# Shaping a nanobody against a RelE/ParE family toxin

A partly hydrophobic surface edged with charges poses a twofold problem: a binder must cover the exposed carbon without stranding polar groups. Here that surface belongs to a type II toxin-antitoxin RelE/ParE family toxin from Pasteurellaceae, and the binder is a nanobody. All structures and outcomes are computational, so each verdict reflects a predicted interface and not an assay.

Target: MRIFKTKAFNKFAQKNHILDSELLEAVVRAEQGLIDTDLGGAIIKQRIAREGQGRSGGFRSFIFYRINENSYFVAGISKNARNNISAQELAALKKLAKAYAALTPQQIELQIQNRLFIEVLPEGKHE

Starting nanobody: EVQLVESGGGVVQPGGSLRLSCVASRIGSLVDYKAWYRQTPGNQRDWLATIIEHIPPEYADSVKGRFTVSRDNAKNTVYLQMNSLRPEDTALYYCRDDVKKYWGQGTLVTVSS

Co-folded model of the target and the binder:
């Protein structure tokens, strides 16, 4: 399974000093059946465990989980800013997940080349 | 509050081109989901195109090949490039935020000789 950040999520992660290893840990928990919230439509919400602060570090990620063997970190929220997304925002995420399910491998590769998808790798370099 | 402002409408001859802009004020939702519509008097608003984030846009058959949607995230702006305009394209053009279901006030496009 390949794991990506969207450009928007990458900006959120950089601003909040969230490491790729912490994102990988959130997906590993989901692979073990430890999903914090299943929102339906291939969307999960996972807490991000922070180095030095544990899982109560105050960030949550919205993940398109296992869409055509790929997972995508698409949005994040800080617990201090908001507790949850609106029903309208969830409906929009579900529409976006369907659009992601329709992407071909060539279209995915184009998004990577254009820095719109950033692959999360176990030994990836952080920028 | 979030507002949408369309601009770029005007009068053009058949075969001409216009670029419409839709600027969103400050705060968006977690998903950027915009659409273009148009309306002639006495009719419902017709869907033209949809753009969700960076995913390739979708178009109505009536405008496919002539209209192109793009975005500039730095300016929080969505564009509608309209080429090969026809008198039938005369309408009030609207931008909509499909997450929050807000409409702009529209920009008038007139295609006439």
């Amino acid at each position: 399974m390949r794991i990506f950040k969207t450009k928007a999520f990458n900006k959120f992660a950089q601003k909040n000093h969230i490491l790729d290893s912490e994102l990988l840990e959130a997906v590993v928990r989901a692979e073990q059946g430890l999903i914090d919230t299943d929102l339906g439509g291939a969307i999960i919400k996972q807490r991000i465990a922070r180095e030095g602060q544990g899982r109560s570090g105050g960030f949550r990620s919205f993940i398109f989980y296992r869409i055509n063997e790929n997972s995508y970190f698409v949005a994040g929220i800080s617990k201090n800013a908001r507790n949850n997304i609106s029903a309208q925002e969830l409906a929009a995420l579900k529409k976006l997940a369907k659009a992601y399910a329709a992407l071909t491998p060539q279209q995915i590769e184009l998004q990577i080349q254009n820095r719109l998808f950033i692959e999360v790798l176990p030994e990836g370099k952080h920028e | 509050e979030v507002q949408l402002v369309e601009s770029g409408g005007g009068v053009v001859q058949p075969g001409g081109s216009l670029r419409l802009s839709c600027v969103a004020s400050r705060i968006g939702s977690l998903v950027d989901y915009k659409a273009w519509y148009r309306q002639t008097p006495g009719n419902q608003r017709d869907w033209l195109a949809t753009i969700i984030e960076h995913i390739p846009p979708e178009y109505a058959d009536s405008v496919k090949g002539r209209f192109t949607v793009s975005r500039d995230n730095a300016k929080n702006t969505v564009y509608l490039q309209m080429n090969s305009l026809r008198p039938e394209d005369t309408a009030l053009y609207y931008c909509r935020d499909d997450v929050k279901k807000y409409w702009g006030q529209g920009t008038l496009v007139t295609v006439s000789s």

Numbering is sequential along each chain, not by an antibody scheme. Initially, all three nanobody CDR loops meet the target helix running from Gln88 to Tyr100, with CDR1 also reaching an adjacent strand. Every mutation is in the binder and is made on the current lead, the best design so far.

Step 1. Think of E53M with V99S as a large downgrade to predicted binding. In the starting design, binder Glu53 (CDR2) rests on target Leu96, and binder Val99 (CDR3) on target Gln88 and Glu89. The mutant cannot be placed reliably on the target, so contacts cannot explain the loss. Both mutations are dropped.

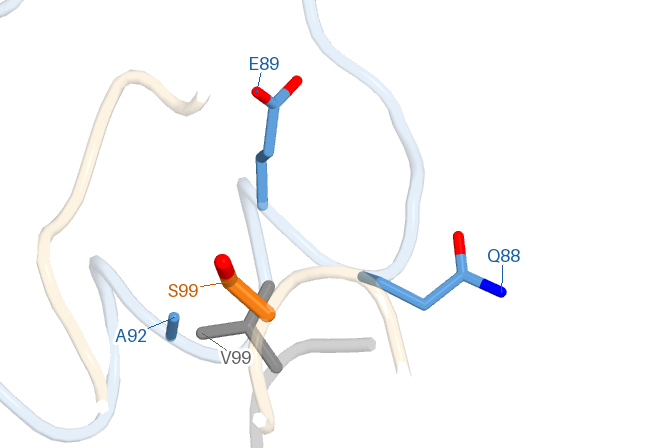
V99S beside target Gln88, Glu89 and Ala92, with the old side chain gray, the new one orange and target residues blue. Each close-up shows one of several predicted models, with close polar atoms joined by dashes; the discussion ignores those that don't recur across predictions.

Step 2. Introduced together, L30I and H54D produce a predicted gain in binding. In CDR1, Ile30 trades target Ile77 for Phe62 and Leu93, keeping Ala75, Ile85 and a backbone hydrogen bond to Glu89. In CDR2, Asp54 gives up histidine's hydrogen bond to target Tyr100 and much of its packing, but bonds to Gln111 through its backbone. Either mutation could be responsible, and both enter the current lead.

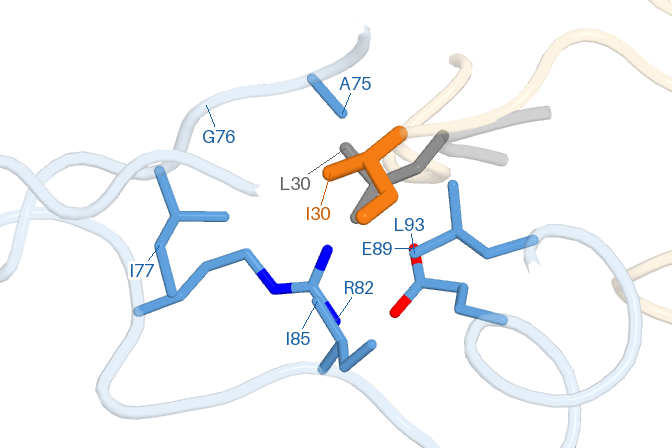
L30I among target Ala75, Ile77, Ile85, Glu89 and Leu93.

Step 3. Summary for S29M with D54V: a major predicted setback. Binder Ser29 (CDR1) only grazes target Glu89, while Asp54 engages target Gln111 and Leu116. Both replacements are nonpolar, but without a dependable model of the complex the cause stays unknown. Neither is kept.

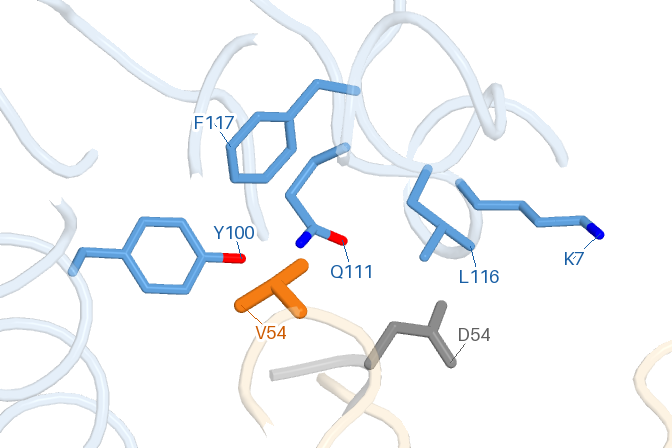
D54V near target Lys7, Tyr100, Gln111 and Leu116.

Step 4. With V31I included, the binder is expected to outbind the current lead. Like valine, Ile31 in CDR1 lies against target Ala92 and Leu93, and binder Ile55 regains a contact with target Ala99 lost in step 2. The extra carbon plausibly fills this nonpolar helix face better. V31I is carried forward.

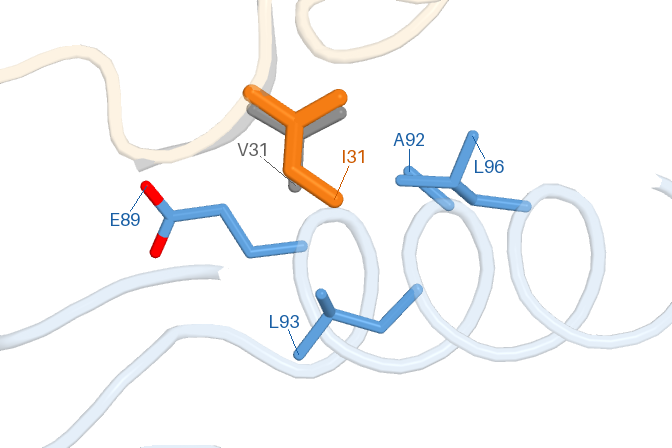
V31I against target Ala92, Leu93 and Leu96.

Step 5. Per the model, Y33Q with I55R impairs recognition of the target. Binder Tyr33 (CDR1) packs against target Ala92 and Lys95, hydrogen-bonding to the latter, whereas glutamine scarcely reaches either. Arg55 (CDR2) trades target Ala99 for Leu103, bringing a charge to a hydrophobic patch. Either change could hurt, and both are discarded.

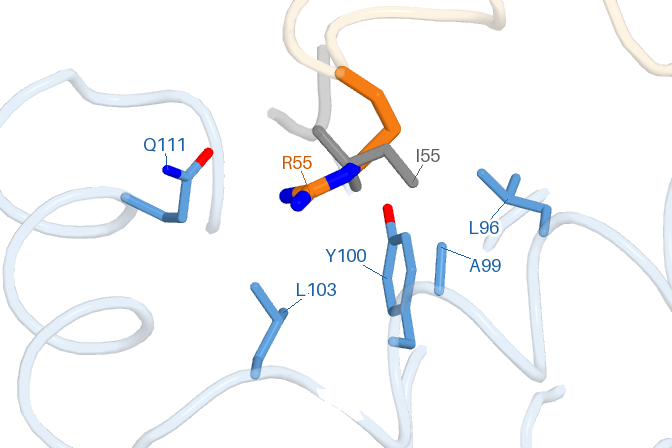
I55R beside target Leu96, Ala99, Tyr100 and Leu103.

Step 6. The effect of G28D with I52L on predicted binding is an improvement. Where glycine merely brushed the target, Asp28 (CDR1) makes a backbone hydrogen bond to Arg82 in a target loop. Leu52 (CDR2) adds target Lys95 to isoleucine's contact with Leu96, and binder Ile31 now reaches Leu96 too. The pair joins the current lead, with credit undivided.

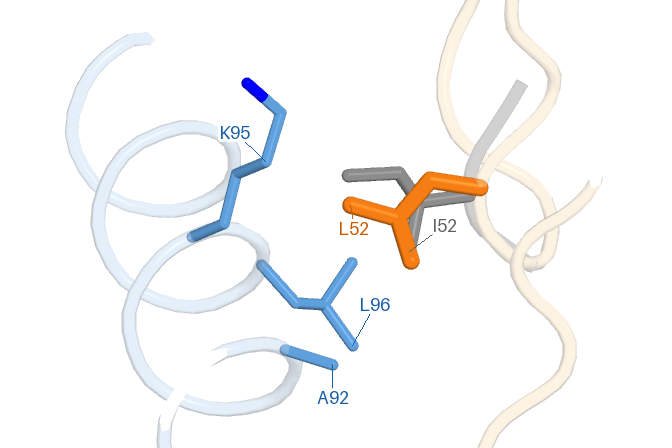
I52L next to target Ala92, Lys95 and Leu96.

Step 7. Think of Y33F as neutral for predicted binding. Both rings lie against target Lys95, whose long hydrocarbon stem suits an aromatic neighbor. The hydroxyl therefore seems dispensable here. The current lead keeps Tyr33.

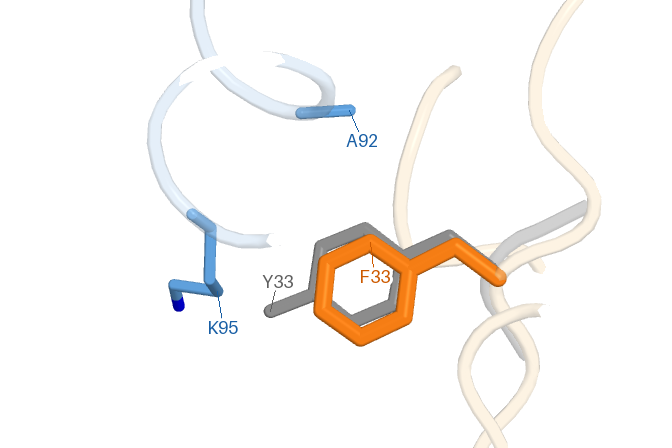
Y33F beside target Ala92 and Lys95.

Step 8. Introduced into CDR3, V99Y and K101N produce a steep predicted loss in binding. Binder Tyr99 meets the same target residues as valine, Gln88 and Glu89, while Asn101 loses lysine's faint touch on Gln88. These small contact changes do not explain so large a drop. Both mutations are left behind.

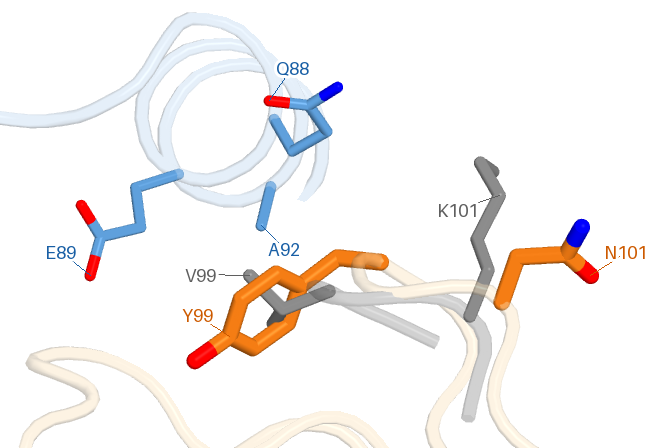
V99Y and K101N near target Gln88, Glu89 and Ala92.

Step 9. Summary for L52V with K100Q: a predicted setback. The shorter Val52 keeps target Leu96 but loses Lys95, and binder Gln100 (CDR3) loses a marginal contact with target Gln88. Binder Asp28, Glu53 and Ile55 also shed contacts, suggesting a wider shift that cannot be assigned to either mutation. The current lead stands.

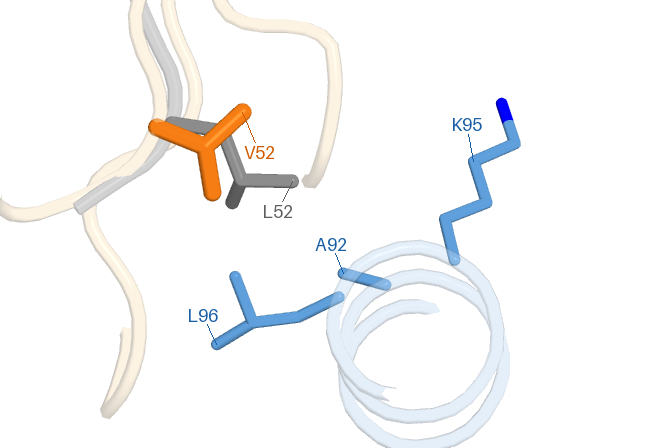
L52V beside target Ala92, Lys95 and Leu96.

Step 10. With I55F included, the binder is expected to fall far behind the current lead. Phenylalanine keeps target Leu96 and Tyr100 but loses Ala99, as arginine did. Hydrophobicity alone is evidently not enough; isoleucine's compact, branched shape probably fits this patch better. Ile55 stays.

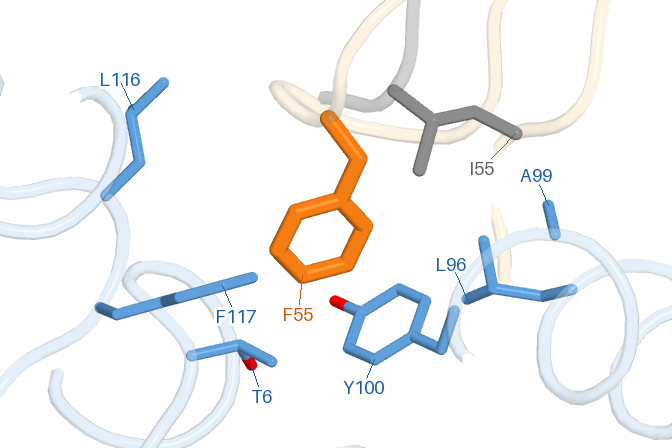
I55F among target Leu96, Ala99, Tyr100 and Phe117.

Step 11. Per the model, I30Q severely impairs recognition. The backbone hydrogen bond to target Glu89 survives, but packing against Phe62, Ala75, Ile85 and Glu89 disappears. A polar amide likely suits this largely nonpolar pocket poorly, whereas leucine and isoleucine both pack into it. Ile30 is retained.

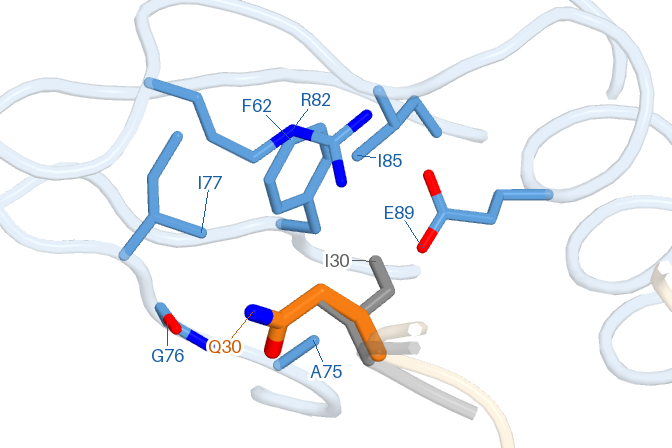
I30Q among target Phe62, Ala75, Ile85 and Glu89.

Step 12. The effect of D54W on predicted binding is a reduction. Aspartate touches target Leu116 at this stage, and tryptophan adds Tyr100, Leu103, Gln111 and Phe117. However, binder Ile30 loses target Phe62, and binder Ile55 loses target Tyr100. The bulky ring may gain its contacts by unseating other residues, and Asp54 remains.

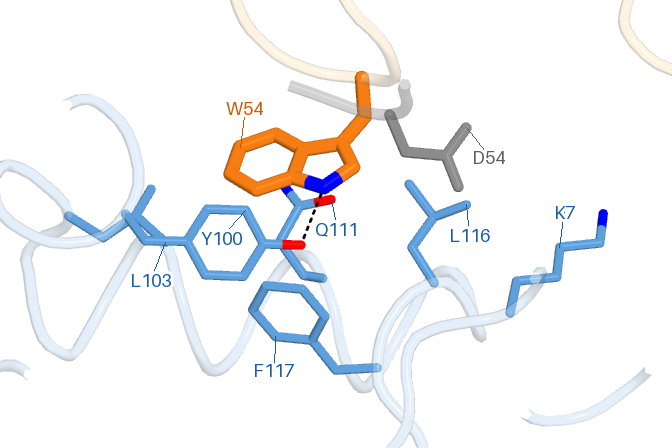
D54W among target Tyr100, Leu103, Gln111, Leu116 and Phe117.

Step 13. Think of E53W with V99T as a large predicted downgrade. Binder Glu53 and Val99 lie against target Leu96 and the Gln88/Glu89 pair, respectively. As in step 1, replacing both leaves no trustworthy arrangement of the complex, and no way to tell which matters. Neither mutation is adopted.

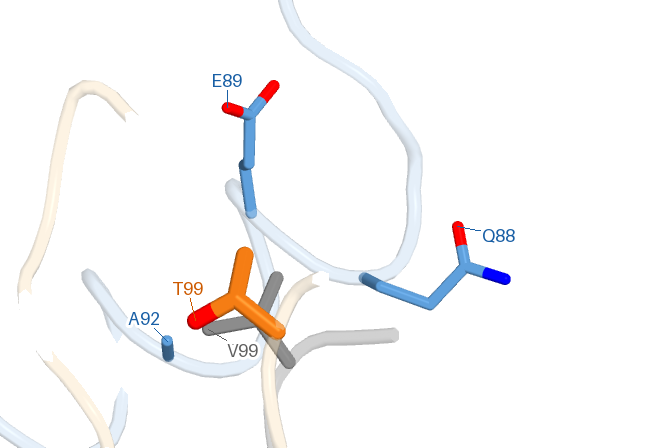
V99T near target Gln88, Glu89 and Ala92.

Step 14. Introduced together, L52P and K101Q produce a predicted gain. Pro52 gives up target Lys95 and only skims Leu96, while Gln101 grazes target Gln88 as lysine did. Meanwhile, binder Asp54 leaves target Leu116 for Thr6 and Lys7, hydrogen-bonding to the Lys7 backbone. Proline's restricted backbone may redirect CDR2. Both mutations enter the current lead.

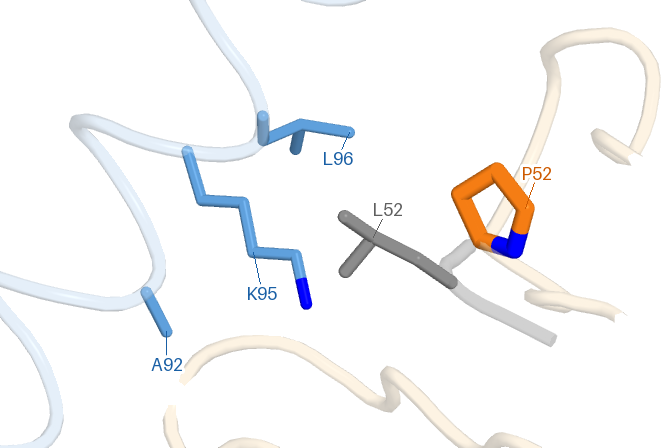
L52P beside target Ala92, Lys95 and Leu96.

Step 15. Summary for the reversion P52L: a predicted setback. Leucine recovers its packing against target Lys95 and Leu96, but binder Asp54 loses Thr6 and the Lys7 hydrogen bond. Because Gln101 is unchanged, this isolates a benefit of proline, probably through loop shape. Pro52 stays.

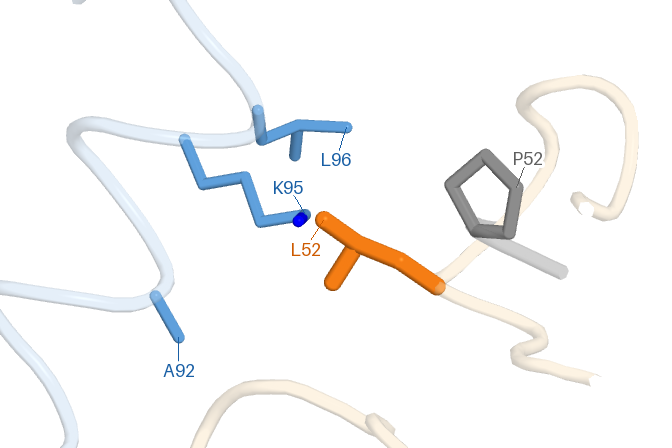
P52L beside target Ala92, Lys95 and Leu96.

Step 16. With P57L included, the binder is expected to underperform the current lead by a wide margin. Pro57 (CDR2) has no persistent target contact, whereas leucine reaches target Tyr100 and Leu103. Yet binder Asp54 loses target Thr6 and its hydrogen bonds to Ala8 and Gln111. This proline, too, may support the loop's shape, and it is kept.

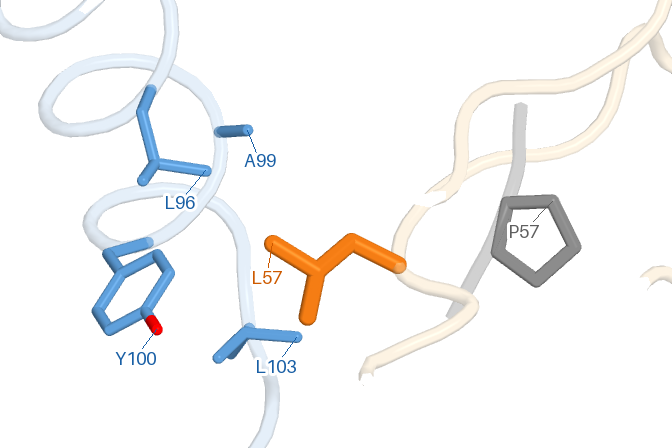
P57L near target Leu96, Ala99, Tyr100 and Leu103.

The best design overall comes from step 14 and carries G28D, L30I, V31I, I52P, H54D and K101Q. Its interface is confidently modelled, and its predicted binding is far better than the starting design's.

Final nanobody: EVQLVESGGGVVQPGGSLRLSCVASRIDSIIDYKAWYRQTPGNQRDWLATIPEDIPPEYADSVKGRFTVSRDNAKNTVYLQMNSLRPEDTALYYCRDDVKQYWGQGTLVTVSS

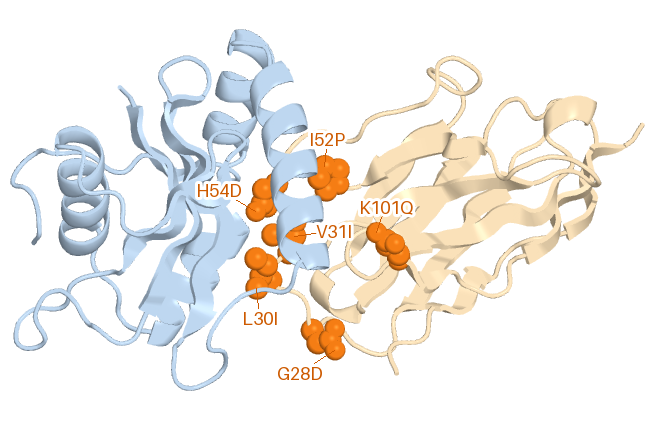
The whole final complex, with the target pale blue, the binder pale orange and side chains that differ from the start as orange spheres.

For this target, the predictions favor branched aliphatic side chains at three binder positions. Ile30 occupies the pocket formed by target Phe62, Ala75, Ile85 and Leu93, Ile31 covers Ala92, Leu93 and Leu96, and Ile55 spans Leu96, Ala99, Tyr100, Leu103 and Phe117. Binder position 33 accepts tyrosine or phenylalanine against target Lys95, which also forms a salt bridge with binder Asp98.

In CDR2, they favor prolines at 52 and 57 around a small, polar Asp54 that hydrogen-bonds to the backbone of target Lys7 and Ala8. Binder Glu53 and Val99 are prudent to keep, although neither was changed alone. Avoid a polar amide at 30, large rings at 54 or 55, and leucine in place of either proline: extra local contact can come at the expense of the modelled fit elsewhere.